# Fitting a minibinder to the toxin RelE

The starting design is a 94-residue minibinder that lays three β-strands against RelE, a bacterial addiction module toxin.

Target sequence: MAWRVEYSAAALKTLRRLDPPIQRRITSFIETRVVDDPRHVGKAMRGDQRAWRYRVGNFRLICDIHDASRTVFVVRIGDRKEVYR

Starting design: MELPDFIFFEIDISGIDIYIIVEYNKKTKKYIVYAIMEDENGKEMASTKPKTLKTKKEAKKLAKKIFKKFLKIAEKEKGISLKEYEKDIKKLLQ

Predicted complex (target, then binder):
Amino acid sequence: MAWRVEYSAAALKTLRRLDPPIQRRITSFIETRVVDDPRHVGKAMRGDQRAWRYRVGNFRLICDIHDASRTVFVVRIGDRKEVYR
Amino acid sequence: MELPDFIFFEIDISGIDIYIIVEYNKKTKKYIVYAIMEDENGKEMASTKPKTLKTKKEAKKLAKKIFKKFLKIAEKEKGISLKEYEKDIKKLLQ
């Protein structure tokens, strides 16, 4: 059973700034691994089984998983290099 | 612009991930703050229980306090010198 994916405005803005190969790597991970079973990969954020985090190379995805609507909402996409530097 | 339901900070220091989460609940109009620190293998080094606060200012203050505490834990447990990260840490604490 496939889940729907929606992106926040912030997540879309971040994606648009990334080089196309990197965009594709992130969206491919979401569209293949996350939508298949969003809780089979990644890890829960403490204190909320709805909030989930994923690692994709140097990027971190923060998502909100809505079981009732079977929707994974991509809240933020963070670049470790920005934080690290 | 409406405050997001989910605010995220992430920093990677020597393979350690520190996640500081500030959520805003539009129905209660309160902020929830919690945090997780993981080592390079994804194993939890530290975490906090969620705490509810009335204002964004209080939530940011708590988030910064937790972040500083987690940095000290990472420095002690992993022998990491935070000196080389001072500029990045200052940026995150603004």

The binder's Tyr19, Ile21, Tyr34 and Ile36 gather around RelE's Met45. Its acidic Asp12, Asp17 and Glu38 form salt bridges across a basic surface made of RelE's Lys43, Arg53, Arg55, Arg60 and Arg80.

Every structure and binding outcome here is computed, not measured. Each design edits the incumbent, the best binder so far.

## The third strand and its neighbours

Problem: What does asparagine in place of Ile36 do on the binder's third strand?

Solution: Predicted binding is weaker, and the starting design stays. Isoleucine rests against RelE's Met45 and Arg53, whereas the edited binder has no reliable placement. Losing a nonpolar surface may cost more than this version of the interface can absorb.

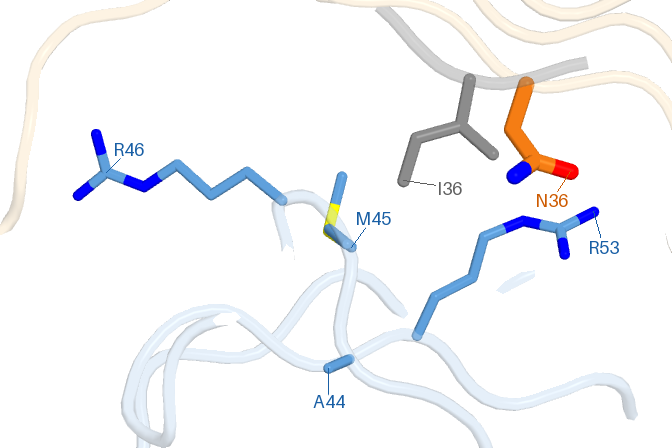
Asparagine (orange, new) in place of Ile36 (gray, old), with RelE's Ala44, Met45, Arg46 and Arg53 in blue. Here and below, any dashes link polar atoms that lie close in one sampled model; the text follows the consensus of the predictions, so the two can differ.

Problem: How does leucine in place of Glu44, in a binder loop, fare?

Solution: It is predicted to destabilize the complex and is dropped. The binding arrangement becomes uncertain, but Glu44 has no lasting contact with RelE to lose, so the contacts do not explain why.

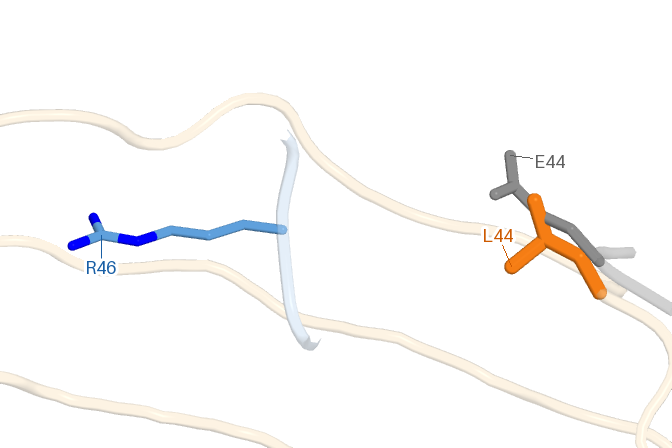
Leucine in place of Glu44, with RelE's Arg46.

Problem: What follows from leucine in place of both Asp5 and Ile7, with aspartate in place of Glu38?

Solution: Predicted binding is improved, and all three edits enter the incumbent. On the first strand, position 5 still makes no steady contact, while Leu7 now grazes RelE's Arg85. On the third, the shorter Asp38 keeps the salt bridge to RelE's Arg53 but gives up those to Lys43 and Arg55. Elsewhere, the binder's Asp17 settles against the target's Arg60, and Asp39 gains a backbone hydrogen bond with the target's Arg55. No single edit can be credited.

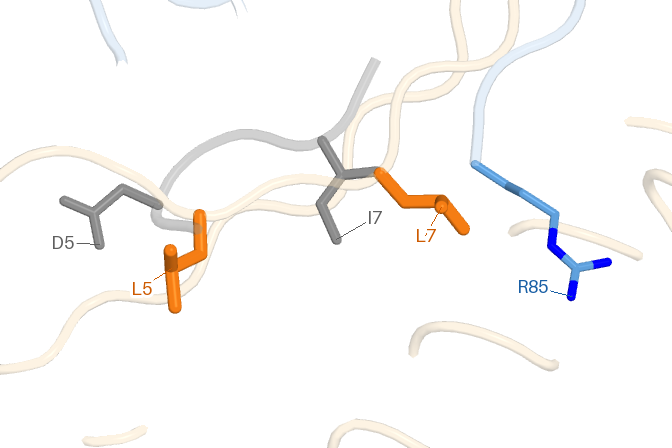
Leucine in place of Asp5 and Ile7, with RelE's Arg85.

Problem: What does asparagine in place of Ile36 do in this incumbent?

Solution: Predicted binding is reduced, so isoleucine stays. Its packing against RelE's Met45 and Arg53 again gives way to an uncertain complex, suggesting that this binder also relies on it.

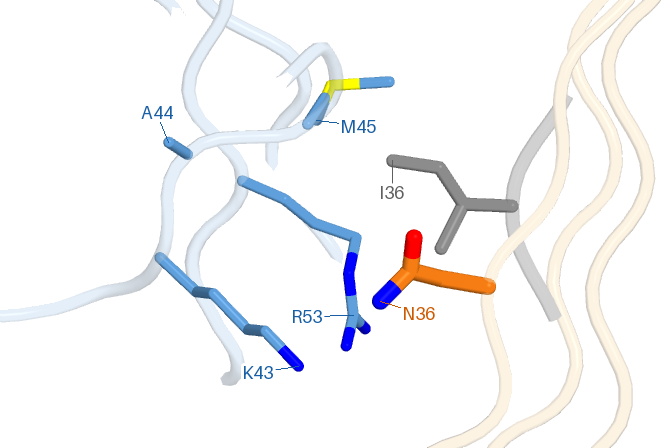
Asparagine in place of Ile36, with RelE's Lys43, Ala44, Met45 and Arg53.

Problem: What about glutamate in place of Tyr34, on the same strand?

Solution: Predicted binding is much weaker, and the edit is discarded. Tyrosine lies against RelE's Met45 and Arg46; with glutamate, no dependable complex emerges. An acid could pair with arginine, but it probably cannot replace a broad ring beside methionine.

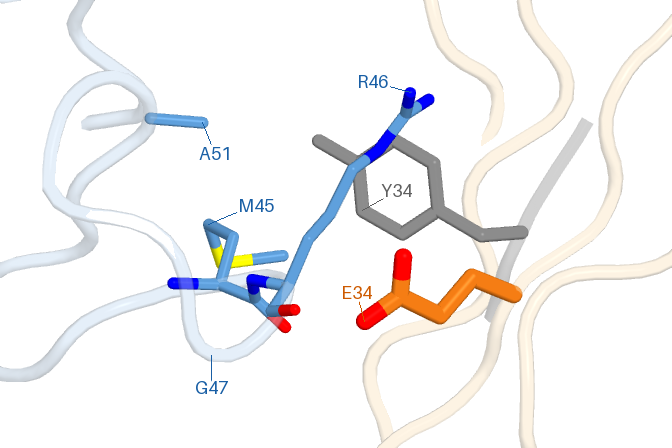
Glutamate in place of Tyr34, with RelE's Met45, Arg46, Gly47 and Ala51.

Problem: How does the loop respond to alanine in place of Glu44?

Solution: Predicted binding is essentially unchanged, and the incumbent stands. Glu44 now brushes RelE's Lys43 and Arg53, while alanine makes no steady contact. The charge seems dispensable here, so leucine's earlier cost may reflect its bulk or the different background.

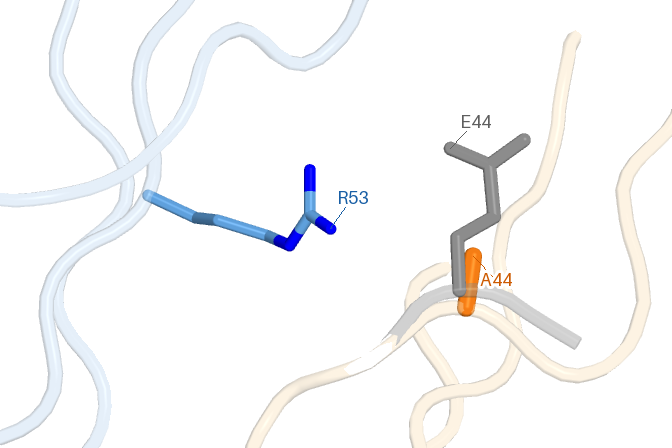
Alanine in place of Glu44, with RelE's Arg53.

## Across the sheet and its loops

Problem: What happens with glutamate in place of Tyr19, on the second strand?

Solution: This is predicted to destabilize the complex greatly, and tyrosine stays. Its ring spans RelE's Met45, Arg53, Arg60 and Ile62, whereas the glutamate design cannot be placed with confidence. Arginine offers a hydrocarbon stem and a flat tip as well as charge, which may explain why an aromatic ring suits this patch.

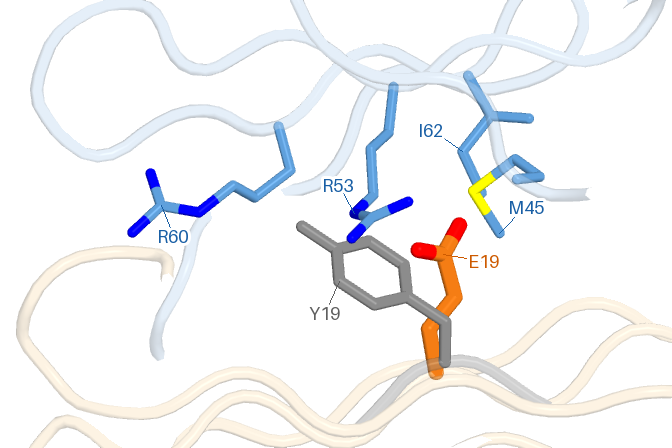
Glutamate in place of Tyr19, laid onto the earlier design's pose, with RelE's Met45, Arg53, Arg60 and Ile62.

Problem: What comes of leucine in place of both Glu2 and Ile11?

Solution: Predicted binding is about the same, and neither edit is kept. Position 2 skims RelE's His66 with either side chain. Leu11 loses isoleucine's contact with RelE's Val83, suggesting that this contact is not essential.

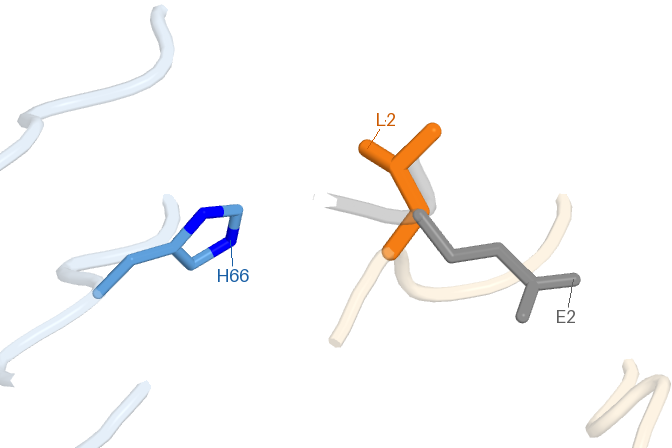
Leucine in place of Glu2, with RelE's His66.

Problem: How does a design fare with aspartate in place of Leu3, leucine in place of Tyr34 and lysine in place of Ile36?

Solution: Predicted binding is sharply reduced, leaving the incumbent as it is. Leu3 has no steady partner, but Tyr34 and Ile36 both cover RelE's Met45, and the edited binder finds no convincing fit. Losing the ring or putting a positive charge near RelE's Arg53 could be responsible, though the effects cannot be separated.

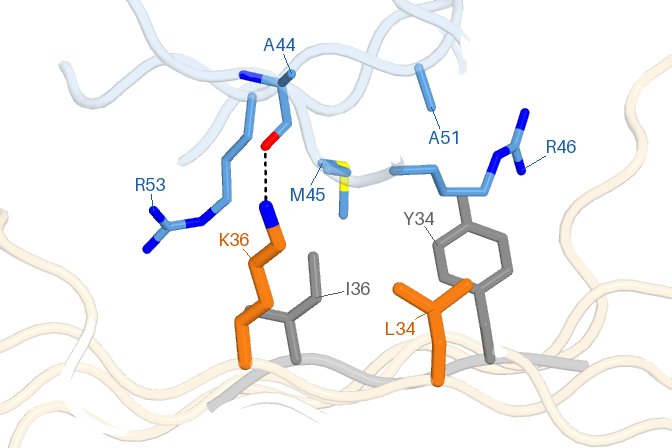
Leucine in place of Tyr34 and lysine in place of Ile36, with RelE residues including Met45, Arg46 and Arg53.

Problem: What is the effect of arginine in place of Asp39, just past the third strand?

Solution: Predicted binding is far weaker, so aspartate remains. Asp39 makes a backbone hydrogen bond with RelE's Arg55, and the arginine design has no well-defined pose. Reversing the charge plausibly brings repulsion from this basic surface or disturbs the loop.

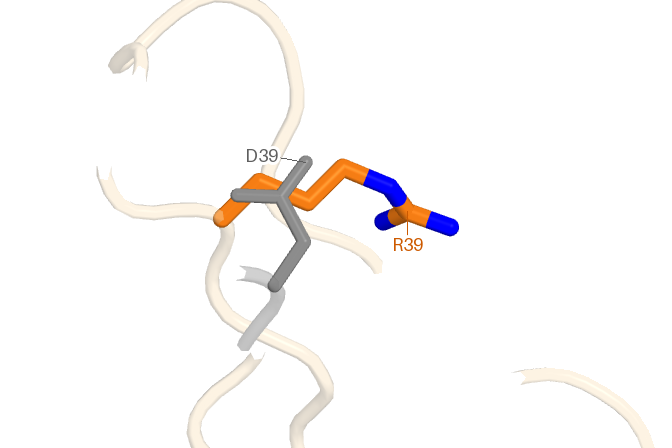
Arginine in place of Asp39, with no RelE residue close enough to draw.

Problem: And tyrosine in place of Asp38, next door?

Solution: The edit is predicted to destabilize the complex severely and is dropped. Aspartate pairs with RelE's Arg53, while tyrosine leaves the binder's position unresolved. Both acids seen here form that salt bridge, so the site probably prefers negative charge to a bulky neutral ring.

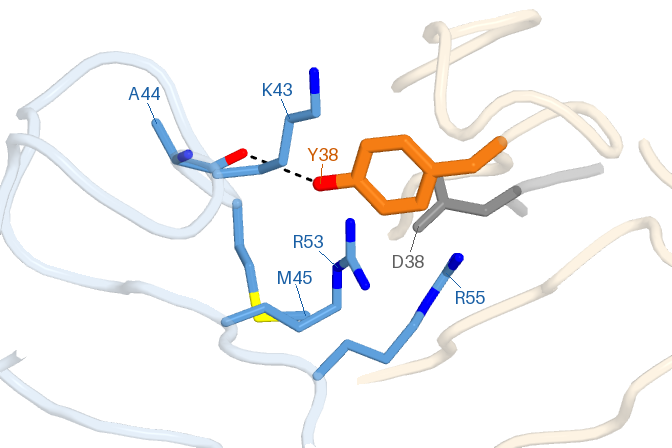
Tyrosine in place of Asp38, with RelE residues including Lys43, Arg53 and Arg55.

## RelE's tail and the Met45 patch

Problem: What does methionine in place of Glu10 do on the first strand?

Solution: Predicted binding is stronger, making this the incumbent. Glu10 leans on RelE's Arg60 without a salt bridge. Met10 keeps that contact, reaches the target's Gly78 and Tyr84, and forms a backbone-to-backbone hydrogen bond with Tyr84. A flexible nonpolar side chain appears to help seat RelE's C-terminal tail along the strand.

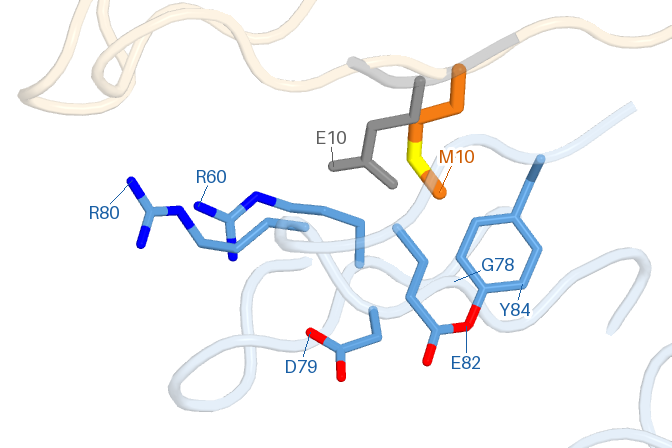
Methionine in place of Glu10, with RelE residues including Arg60, Gly78 and Tyr84.

Problem: What does asparagine in place of Ile36 do in the current incumbent?

Solution: It is predicted to stabilize the complex and is carried forward. Asn36 preserves the packing against RelE's Met45 and Arg53 and adds a hydrogen bond to Met45's backbone. The binder's Leu3 also moves from the target's Phe73 to its Asp64 and Val75, with a backbone hydrogen bond to Asp64.

Only Met10 distinguishes this design from the previous one carrying Asn36. Perhaps it steadies the complex enough for asparagine to make a hydrogen bond, which needs precise geometry.

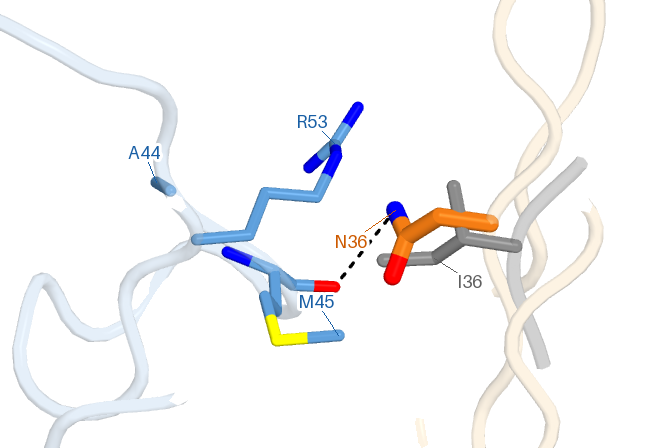
Asparagine in place of Ile36, with RelE's Ala44, Met45 and Arg53.

## Along the first and second strands

Problem: What follows from valine in place of Pro4 and glutamine in place of Val22?

Solution: Predicted binding is improved, and both edits join the incumbent. Neither position holds a contact with RelE before or after. However, the binder's Leu3 releases the target's Asp64 and Val75, while Leu5 and Leu7 come to rest on the target's Asp64 and Arg76, respectively. Valine suits a β-strand better than proline and may allow this shift, but glutamine could also contribute.

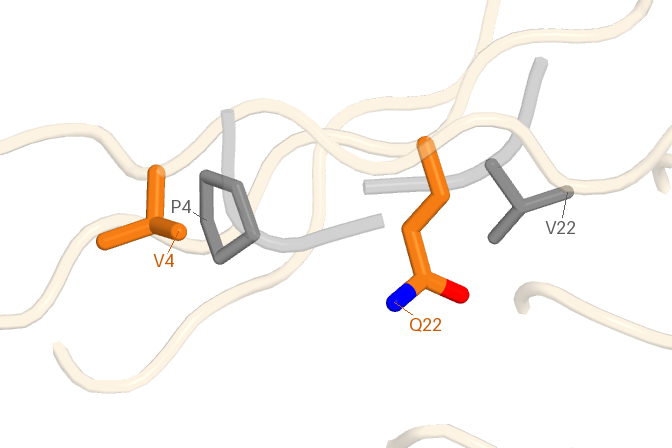
Valine in place of Pro4 and glutamine in place of Val22, with no RelE residue close enough to draw.

Problem: How does arginine in place of Leu7 fare?

Solution: Predicted binding is greatly reduced, and leucine stays. Leu7 lies against RelE's Arg76, whereas Arg7 only grazes its Val83 and Arg85. The strand gains some contacts, but Leu5 loses the target's Asp64 and Met10 stops packing against its Tyr84. Repulsion from RelE's arginines may drive the rearrangement.

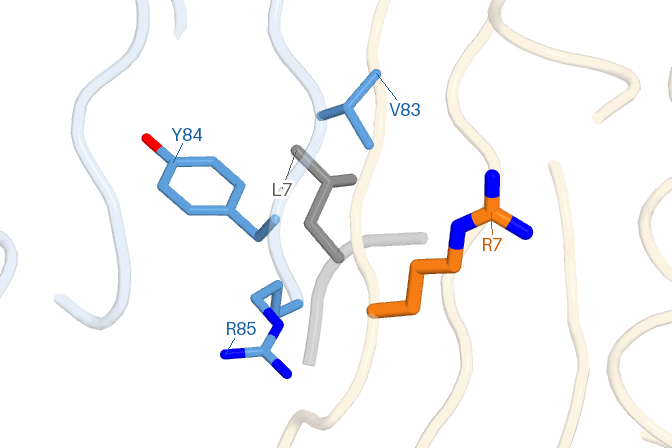
Arginine in place of Leu7, with the old binder laid onto the new pose beside RelE's Val83, Tyr84 and Arg85.

Problem: What happens with glutamate in place of Asp12?

Solution: Predicted binding is weaker, so aspartate is retained. Either acid packs against RelE's Arg80 and forms a salt bridge with it, so the local contacts do not explain the difference. Farther off, the binder's Leu5 loses the target's Asp64, possibly because the longer side chain nudges the strand.

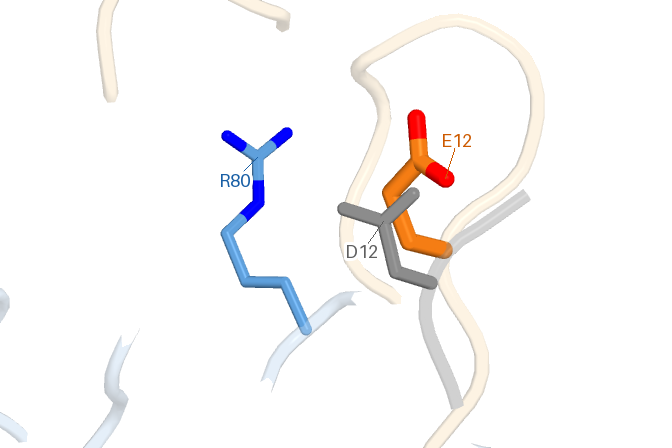
Glutamate in place of Asp12, with RelE's Arg80.

## The whole interface

The best design carries Val4, Leu5, Leu7, Met10, Gln22, Asn36 and Asp38. Its interface is confidently modelled, and its predicted binding is much stronger than the starting design's.

Final sequence: MELVLFLFFMIDISGIDIYIIQEYNKKTKKYIVYANMDDENGKEMASTKPKTLKTKKEAKKLAKKIFKKFLKIAEKEKGISLKEYEKDIKKLLQ

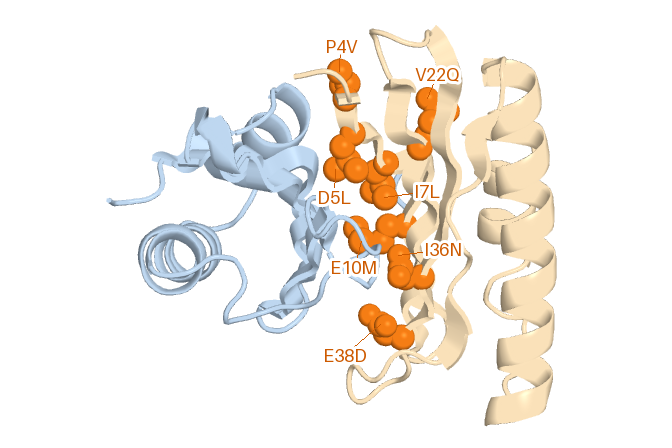
The final complex, with RelE pale blue, the binder pale orange and side chains that differ from the start as orange spheres.

The predictions favor an aromatic core, with the binder's Tyr19 and Tyr34 against RelE's Met45 and nearby arginines. Around it, they favor short acids: Asp12, Asp17 and Asp38 pair with the target's Arg80, Arg60 and Arg53, respectively.

Along the first strand, they favor nonpolar side chains, with Leu5 against RelE's Ala51, Asp64 and Val75, Leu7 against its Arg76, and Met10 against its tail. Asparagine at binder position 36 is favored only once Met10 is present; otherwise isoleucine does better.

The predictions argue against positive charge at binder positions 7 and 39, a ring at 38, a longer acid at 12 and leucine at 44. They also disfavor trading either core tyrosine for an acid. Basic as this face of RelE is, the modelled complex depends on close packing as well as opposite charge.